# Fitting a nanobody to RraB

A tryptophan flanked by glycines was the landmark of this site on RraB, a ribonuclease E inhibitor from Bacillaceae. It lay in a strand near the end of the chain, on a surface that mixed hydrophobic side chains with many acidic ones.

Target sequence: MFFKKRKFPRDEDGDVLHALDKYGCDFSVEQTVEFVIDVPNEISGIQVLEVLKTEGYRCELDHDEEEEMWTVYCFNDMMLTYEGIVEIQNKLRDLVHPLDGEIDGWGVGLEE

Starting nanobody: QVQLVESGGGLVQPGGSLRLSCAASGFTFSSYFMTWVRQAPGKGPEWIATISTSGSTFYADSTKGRFTISRDNAKNTLYLQMTSLKPEDTALYYCARNRTNSLPGNSFAYRGPGTQVTVSS

All structures and outcomes were computed rather than measured, so every verdict on binding is a prediction from a modeled interface. Each design was made from, and compared with, the best so far, called the baseline. Residues are numbered sequentially along each chain, without an antibody scheme, and belong to the nanobody unless assigned to the target.

## 1. F58V/N106I

Phe58 in CDR2 rested against target Tyr23 and Leu110, while Asn106 in CDR3 hydrogen-bonded to target Glu12. The calculation disfavored the pair of substitutions. No reliable pose emerged, so the cost could have come from losing the aromatic ring, the polar amide or both.

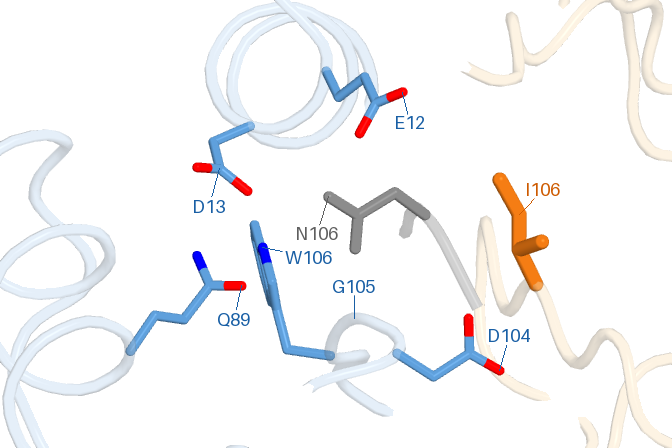
N106I laid onto the earlier pose, with the old side chain gray, the new one orange and target residues, including Glu12 and Asp13, blue. Here and below, any dashes link polar atoms that lie close in one sampled model; the text counts only contacts that most of the models share.

## 2. S52V/T57W

In CDR2, Ser52 formed a hydrogen bond with target Glu112, and Thr57 only grazed target Tyr23. This design was expected to be a weaker binder, and its placement was uncertain. Valine cannot replace serine's hydroxyl, though the bulky tryptophan may also have contributed.

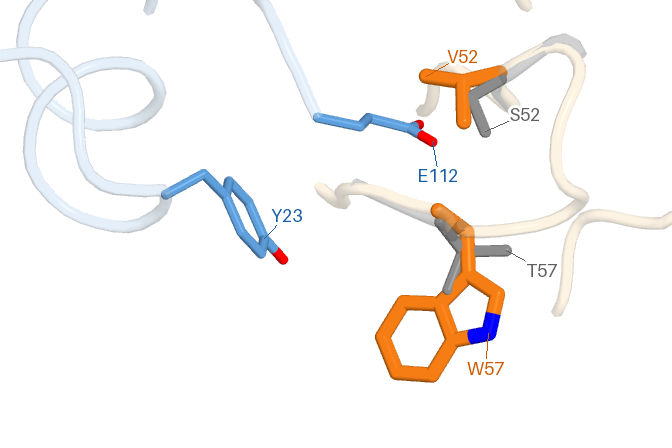
S52V/T57W laid onto the earlier pose, beside target Tyr23 and Glu112.

## 3. N101W

Asn101 in CDR3 made only glancing contact with target Gly109 and Leu110. Tryptophan here was disfavored by the calculation. The complex could not be modeled confidently, a hint that a lightly engaged position need not have room for a large ring.

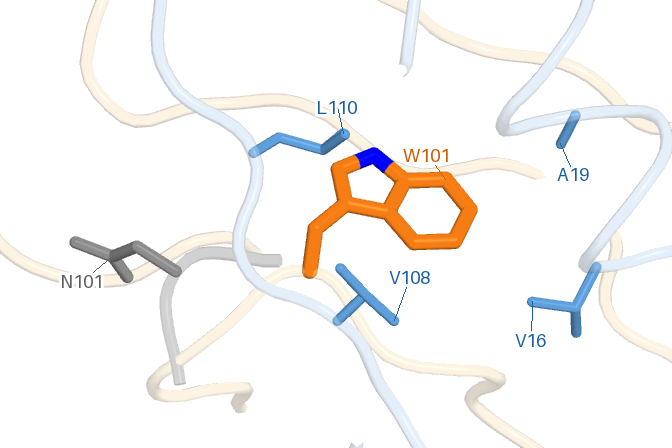
N101W superimposed on the earlier pose, near target Val16, Ala19, Val108 and Leu110.

## 4. N101Y

The same Asn101, at the fringe of target Gly109 and Leu110, became tyrosine. A weaker binder was expected, again without a dependable pose. A smaller, more polar aromatic thus fared poorly too, perhaps because the loop relied on asparagine for its shape.

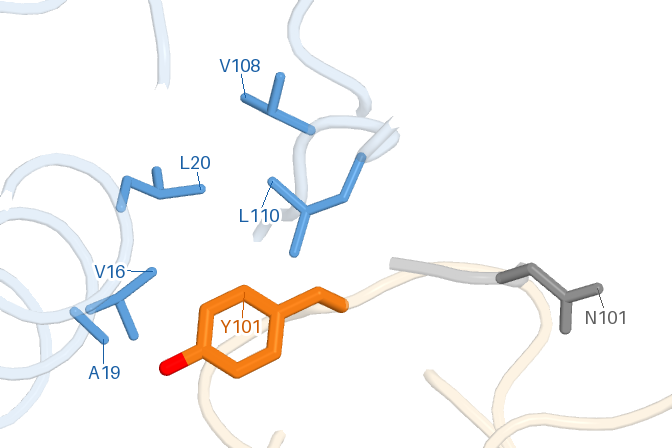
N101Y laid onto the earlier pose, near target Val16, Leu20 and Leu110.

## 5. N101L/G105W

Asn101 skimmed target Gly109 and Leu110, and Gly105, farther along CDR3, skimmed target Val16 and Trp106. The calculation disfavored enlarging them together. It found no convincing arrangement, and either hydrophobic side chain might have distorted the loop.

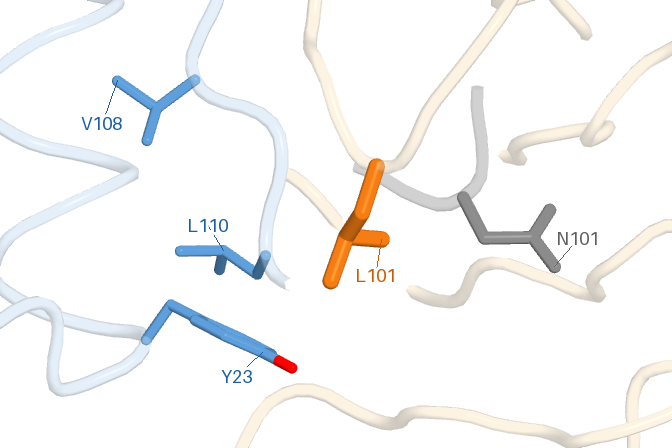
N101L with target Tyr23, Val108 and Leu110.

## 6. R99G/Y110A

In CDR3, Arg99 lay against target Val36 and Tyr73 and formed salt bridges with target Asp38 and Asp104. Tyr110 hydrogen-bonded to target Asp64 and leaned on target Glu67. The trimmed design was expected to bind more weakly. Its pose was unresolved, plausibly because side chains suited to this acidic surface had been removed.

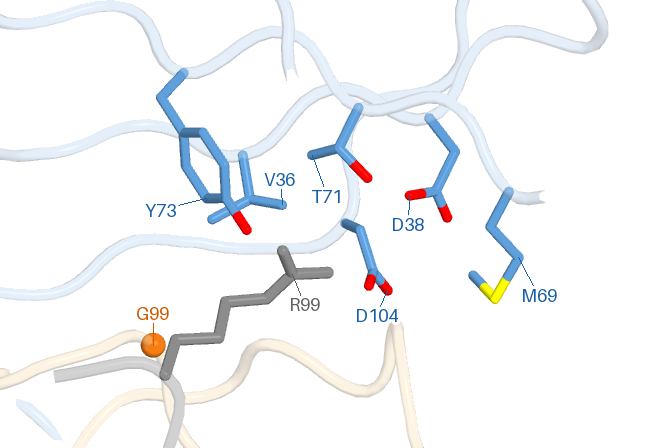
R99G with target Val36, Asp38, Tyr73 and Asp104.

## 7. N101K/N106L/F108P

Of these CDR3 residues, Asn106 bonded to target Glu12, whereas Asn101 merely brushed target Gly109 and Leu110, and Phe108 brushed target Asp104. The combination was disfavored by the calculation. With no trustworthy pose, the effects of a new charge, a lost amide and a proline-constrained backbone could not be separated.

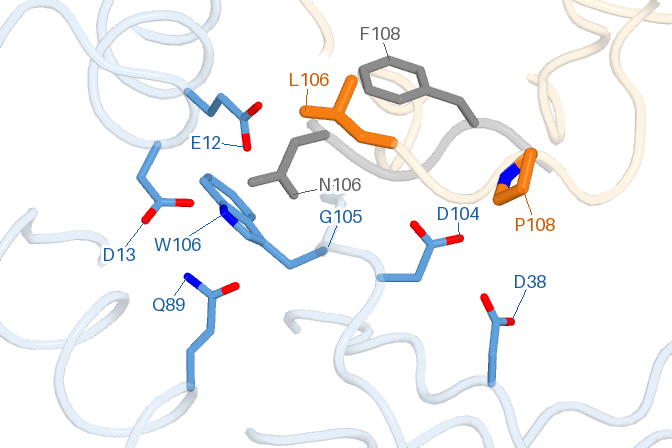
N106L/F108P laid onto the earlier pose, near target Glu12, Asp13 and Asp104.

## 8. S102G/G105E

Ser102 in CDR3 lightly touched target Val108, Gly109 and Leu110, as Gly105 did target Val16 and Trp106. The design was expected to be a weaker binder than the baseline, still the starting nanobody. It had no well-defined placement. Added loop flexibility or a carboxylate near hydrophobic residues could have been responsible.

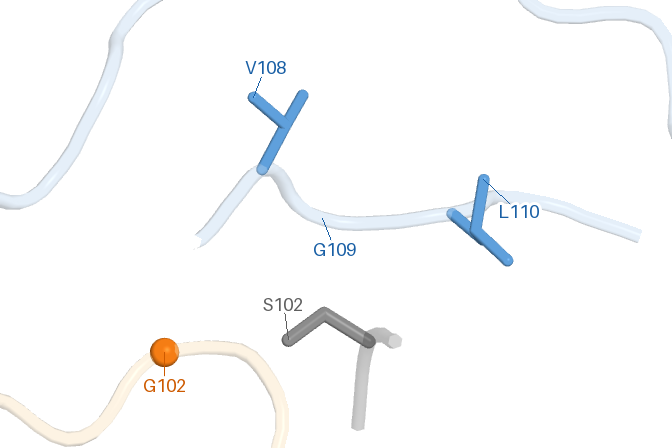
S102G superimposed on the earlier pose, beside target Val108, Gly109 and Leu110.

## 9. N106G

Asn106, which lay against target Glu12 and hydrogen-bonded to it, lost its side chain. The calculation strongly favored this substitution, and the design became the baseline. Gly106 only grazed target Glu12, Asp13, Gly105 and Trp106, while the nanobody's Arg97 gained a salt bridge to target Asp64. Local contacts did not explain so large a gain, but glycine may have let CDR3 settle more comfortably.

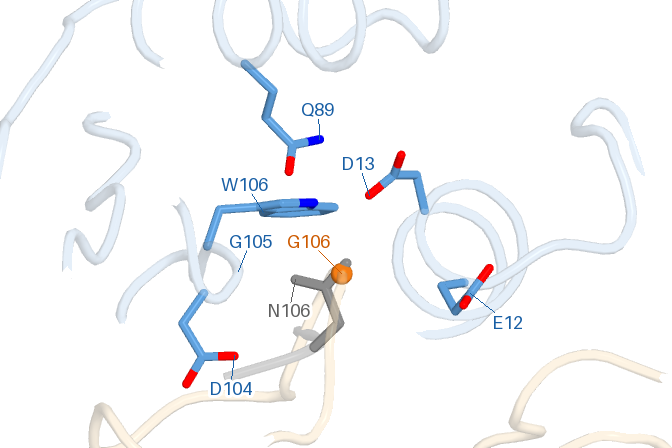
N106G with target Glu12, Asp13, Gly105 and Trp106.

## 10. R97E/R99L

Arg97 in CDR3 paired with target Asp64 and Glu67. Arg99 paired with target Asp38 and Asp104, touched target Val36 and hydrogen-bonded to target Thr71. Replacing both was expected to give a far weaker binder. No credible pose remained, probably because removing positive charge and adding negative charge suited this acidic patch badly.

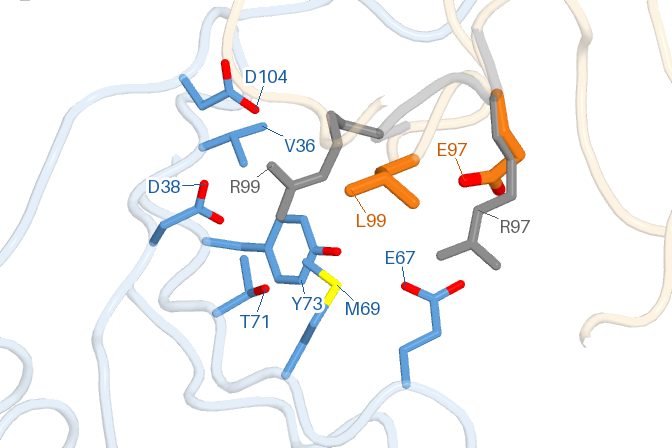
R97E/R99L laid onto the earlier pose, near target Asp38, Glu67 and Asp104.

## 11. R99K

This substitution kept the charge of Arg99, the partner of target Val36, Asp38, Thr71 and Asp104. It was disfavored by the calculation. Lysine preserved the salt bridges and the valine contact, but not the hydrogen bond to target Thr71. Elsewhere, Ser107 rearranged its contacts, Phe58 left target Leu110, and Ser102 left target Val108. The shape of arginine's guanidinium apparently mattered along with its charge.

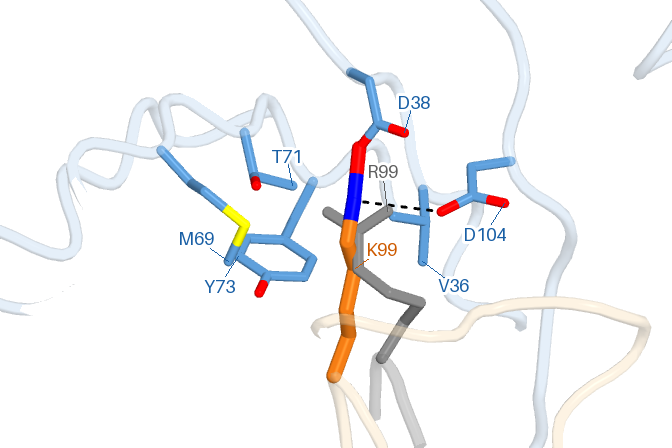
R99K with target Val36, Asp38, Thr71 and Asp104.

## 12. Y32I/L103E

Tyr32 in CDR1 scarcely reached target Asp64, while Leu103 in CDR3 nestled among target Ala19, Leu20 and Leu110. The calculation strongly disfavored the design and could not place it reliably. A carboxylate in that hydrophobic patch was the likelier cause, although neither substitution was tested alone.

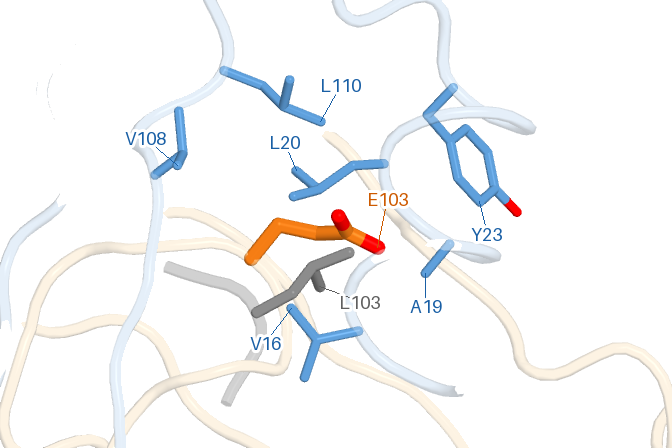
L103E with target Ala19, Leu20, Tyr23 and Leu110.

## 13. T100L/G106L

Thr100 in CDR3 sat against target Glu34 and Tyr73, and Gly106 lightly touched target Glu12, Asp13, Gly105 and Trp106. With leucine at both positions, a weaker binder was expected.

Leu100 additionally reached target Val36, Trp106 and Gly107, and Leu106 pressed against target Glu12 and Val16. However, the nanobody's Gly105 lost its backbone hydrogen bond to target Trp106, Leu103 left target Ala19, and Phe58 left target Leu110. The extra bulk seemed to buy local packing at the expense of the wider fit.

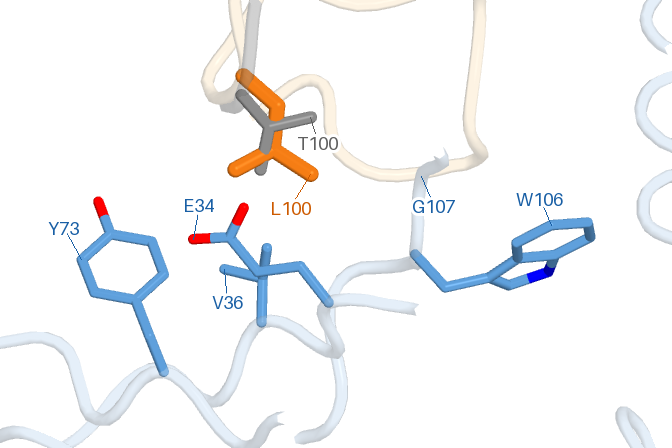
T100L with target Glu34, Val36, Tyr73 and Trp106.

## 14. G105E

The nanobody's Gly105 shared a main-chain hydrogen bond with target Trp106. Glutamate here was strongly disfavored by the calculation. Glu105 held no stable contact, and although Pro104 gained packing against target Val16, Leu103 lost target Ala19 and Leu20, and Phe58 lost target Leu110. The long, charged side chain probably could not fit and displaced the neighboring loop.

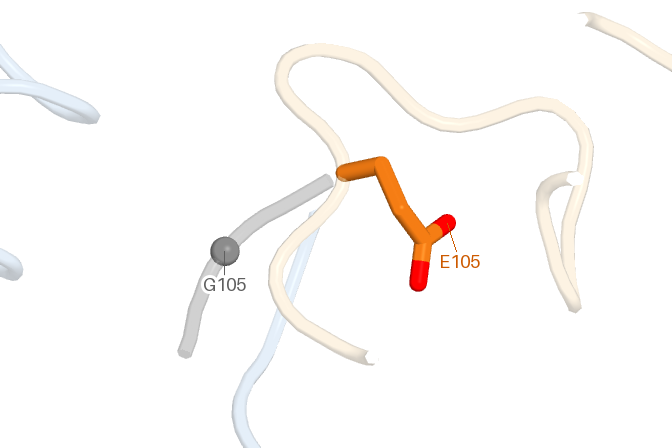
G105E with the old binder laid onto the new pose and no target residue close enough to draw.

## 15. S56R/P104F

Ser56 in CDR2 had no consistent partner, and Pro104 in CDR3 just reached target Val16 and Trp106. This design was expected to be a stronger binder, so both substitutions joined N106G in the baseline.

Arg56 hydrogen-bonded to the backbone of target Tyr23, and Phe104 covered target Val36, Gly105 and Trp106. Hydrogen bonds also formed from the Ser107 backbone to target Asp104 and from Tyr110 to target Asp64. Meanwhile, Arg97 lost its bridge to target Asp64, and framework Pro45 left target Glu12. A flat ring plausibly suited the backbone exposed at the target's glycine, though the arginine may have shared the credit.

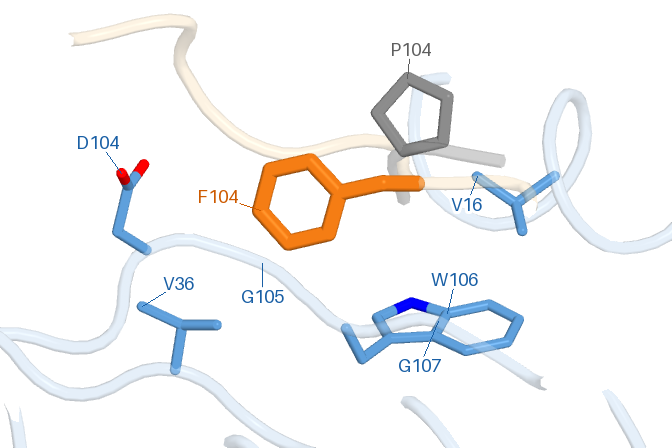
P104F with target Val36, Gly105, Trp106 and Gly107.

## 16. Y59H/R99Y

Tyr59 in CDR2 bonded through its backbone to target Lys22 and Tyr23, while Arg99 still engaged target Val36, Asp38, Thr71 and Asp104. A far weaker binder was expected from this pair.

His59 kept the backbone bonds. Tyr99 lay against target Val36 and Tyr73 and hydrogen-bonded to target Asp104, but the salt bridges were gone. Thr100 gained a bond to target Glu34, and Arg56 lost its bond to target Tyr23. Losing arginine at position 99 was the most likely cause.

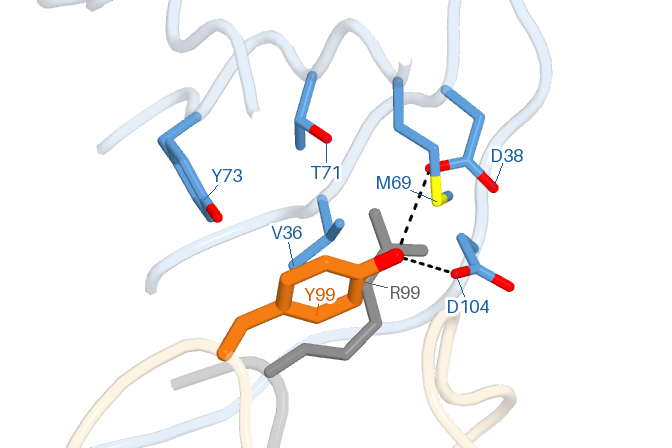
R99Y with target Val36, Asp38, Tyr73 and Asp104.

## 17. S102T/G105A/F108Y

Ser102 rested on target Gly107 and Val108, Gly105 held its backbone bond to target Trp106, and Phe108 had no lasting contact. The calculation favored the design, and all three substitutions were carried forward.

Thr102 extended its packing to target Gly109. Ala105 kept the backbone bond and fitted against target Val16 and Trp106, while Tyr108 remained unengaged. Ser107 gained a main-chain bond with target Asp104. The added methyl groups may have filled small gaps without displacing the loop, but no substitution was isolated.

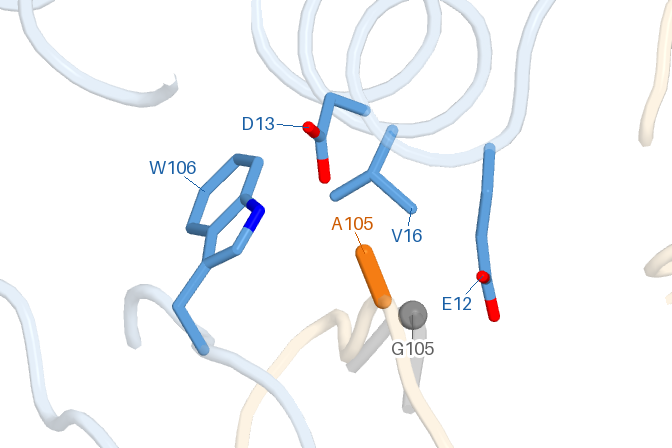
G105A with target Glu12, Asp13, Val16 and Trp106.

## 18. G106N/S107G

Gly106 brushed target Glu12, Asp104 and Gly105, and Ser107 bonded to target Asp104 through both backbone and side chain. The result was expected to bind more strongly and became the baseline.

Asn106 hydrogen-bonded to target Asp13 and, through its backbone, to target Glu12 and Gly105, whereas the new Gly107 made only faint contact. Framework Trp47 reached target Val16, Phe104 reached target Gly107, and the Tyr108 backbone bonded to target Asp104. Bonds from Gln1 to target Glu66 and from Arg56 to target Tyr23 disappeared.

Removing this same asparagine had been strongly favored in design 9. Perhaps the loop needed a glycine somewhere in this stretch, and position 107 now supplied it, though the intervening substitutions had also changed the setting.

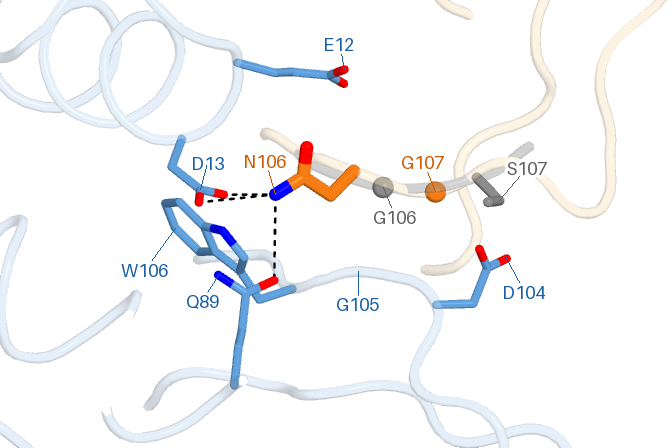
G106N/S107G with target Glu12, Asp13, Asp104 and Gly105.

## 19. F104I/N106G

Phe104 spread over target Val36 and the target strand from Asp104 to Gly107, while Asn106 bonded to target Glu12, Asp13 and Gly105. The calculation disfavored replacing them.

Ile104 only skimmed target Val16, Trp106 and Gly107, and Gly106 retained just the backbone bond to target Glu12. Tyr108 and Ala109 lost their backbone bonds to target Asp104, although the nanobody's Arg56, Leu103 and Gly107 picked up contacts. Branched isoleucine probably matched the strand less well than a ring, but the lost asparagine could also have mattered.

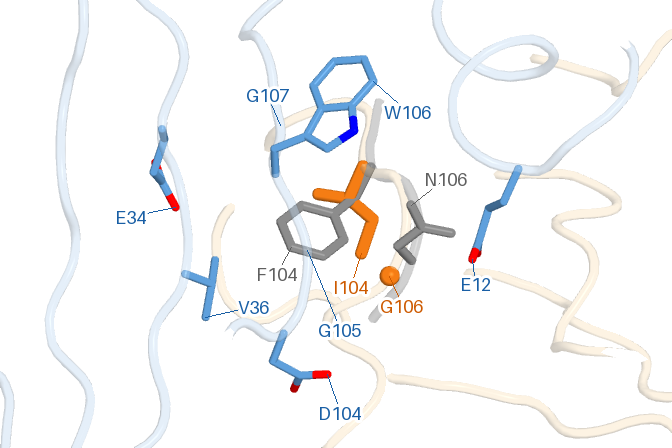
F104I/N106G with target Glu12, Val36, Asp104 and Trp106.

## The best design and what RraB asks of a binder

Design 18 was the best overall and was expected to be a far stronger binder than the starting nanobody, with a confidently modeled interface. It carried S56R/S102T/P104F/G105A/S107G/F108Y, with position 106 back at asparagine.

Final sequence: QVQLVESGGGLVQPGGSLRLSCAASGFTFSSYFMTWVRQAPGKGPEWIATISTSGRTFYADSTKGRFTISRDNAKNTLYLQMTSLKPEDTALYYCARNRTNTLFANGYAYRGPGTQVTVSS

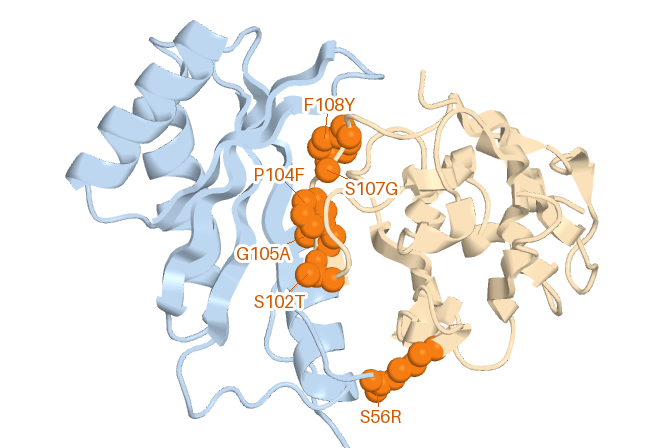
The final complex, with the target pale blue, the binder pale orange and side chains that differ from the start as orange spheres.

The predictions favored a CDR3 that hydrogen-bonded along the backbone of the target strand around Trp106. They preferred arginine at position 99, facing target Asp38 and Asp104, even over lysine. The best design also had leucine at 103 against target Ala19, Leu20 and Leu110, an aromatic ring at 104 over the strand, small side chains at 102 and 105, and asparagine at 106 followed by glycine. Most of those preferences came from combined substitutions. In CDR2, the hydroxyls of Ser52 and Ser54 served target Glu112, and the ring of Phe58 covered target Tyr23 and Leu110.

The predictions disfavored aromatics at 101 and glutamate at 105, as well as designs with glutamate at 97 or 103, tryptophan at 105, or leucine or isoleucine at 106. They favored added packing when it left the Arg99 salt bridges, the hydrophobic seat of Leu103 and the backbone pairing with target Trp106 intact.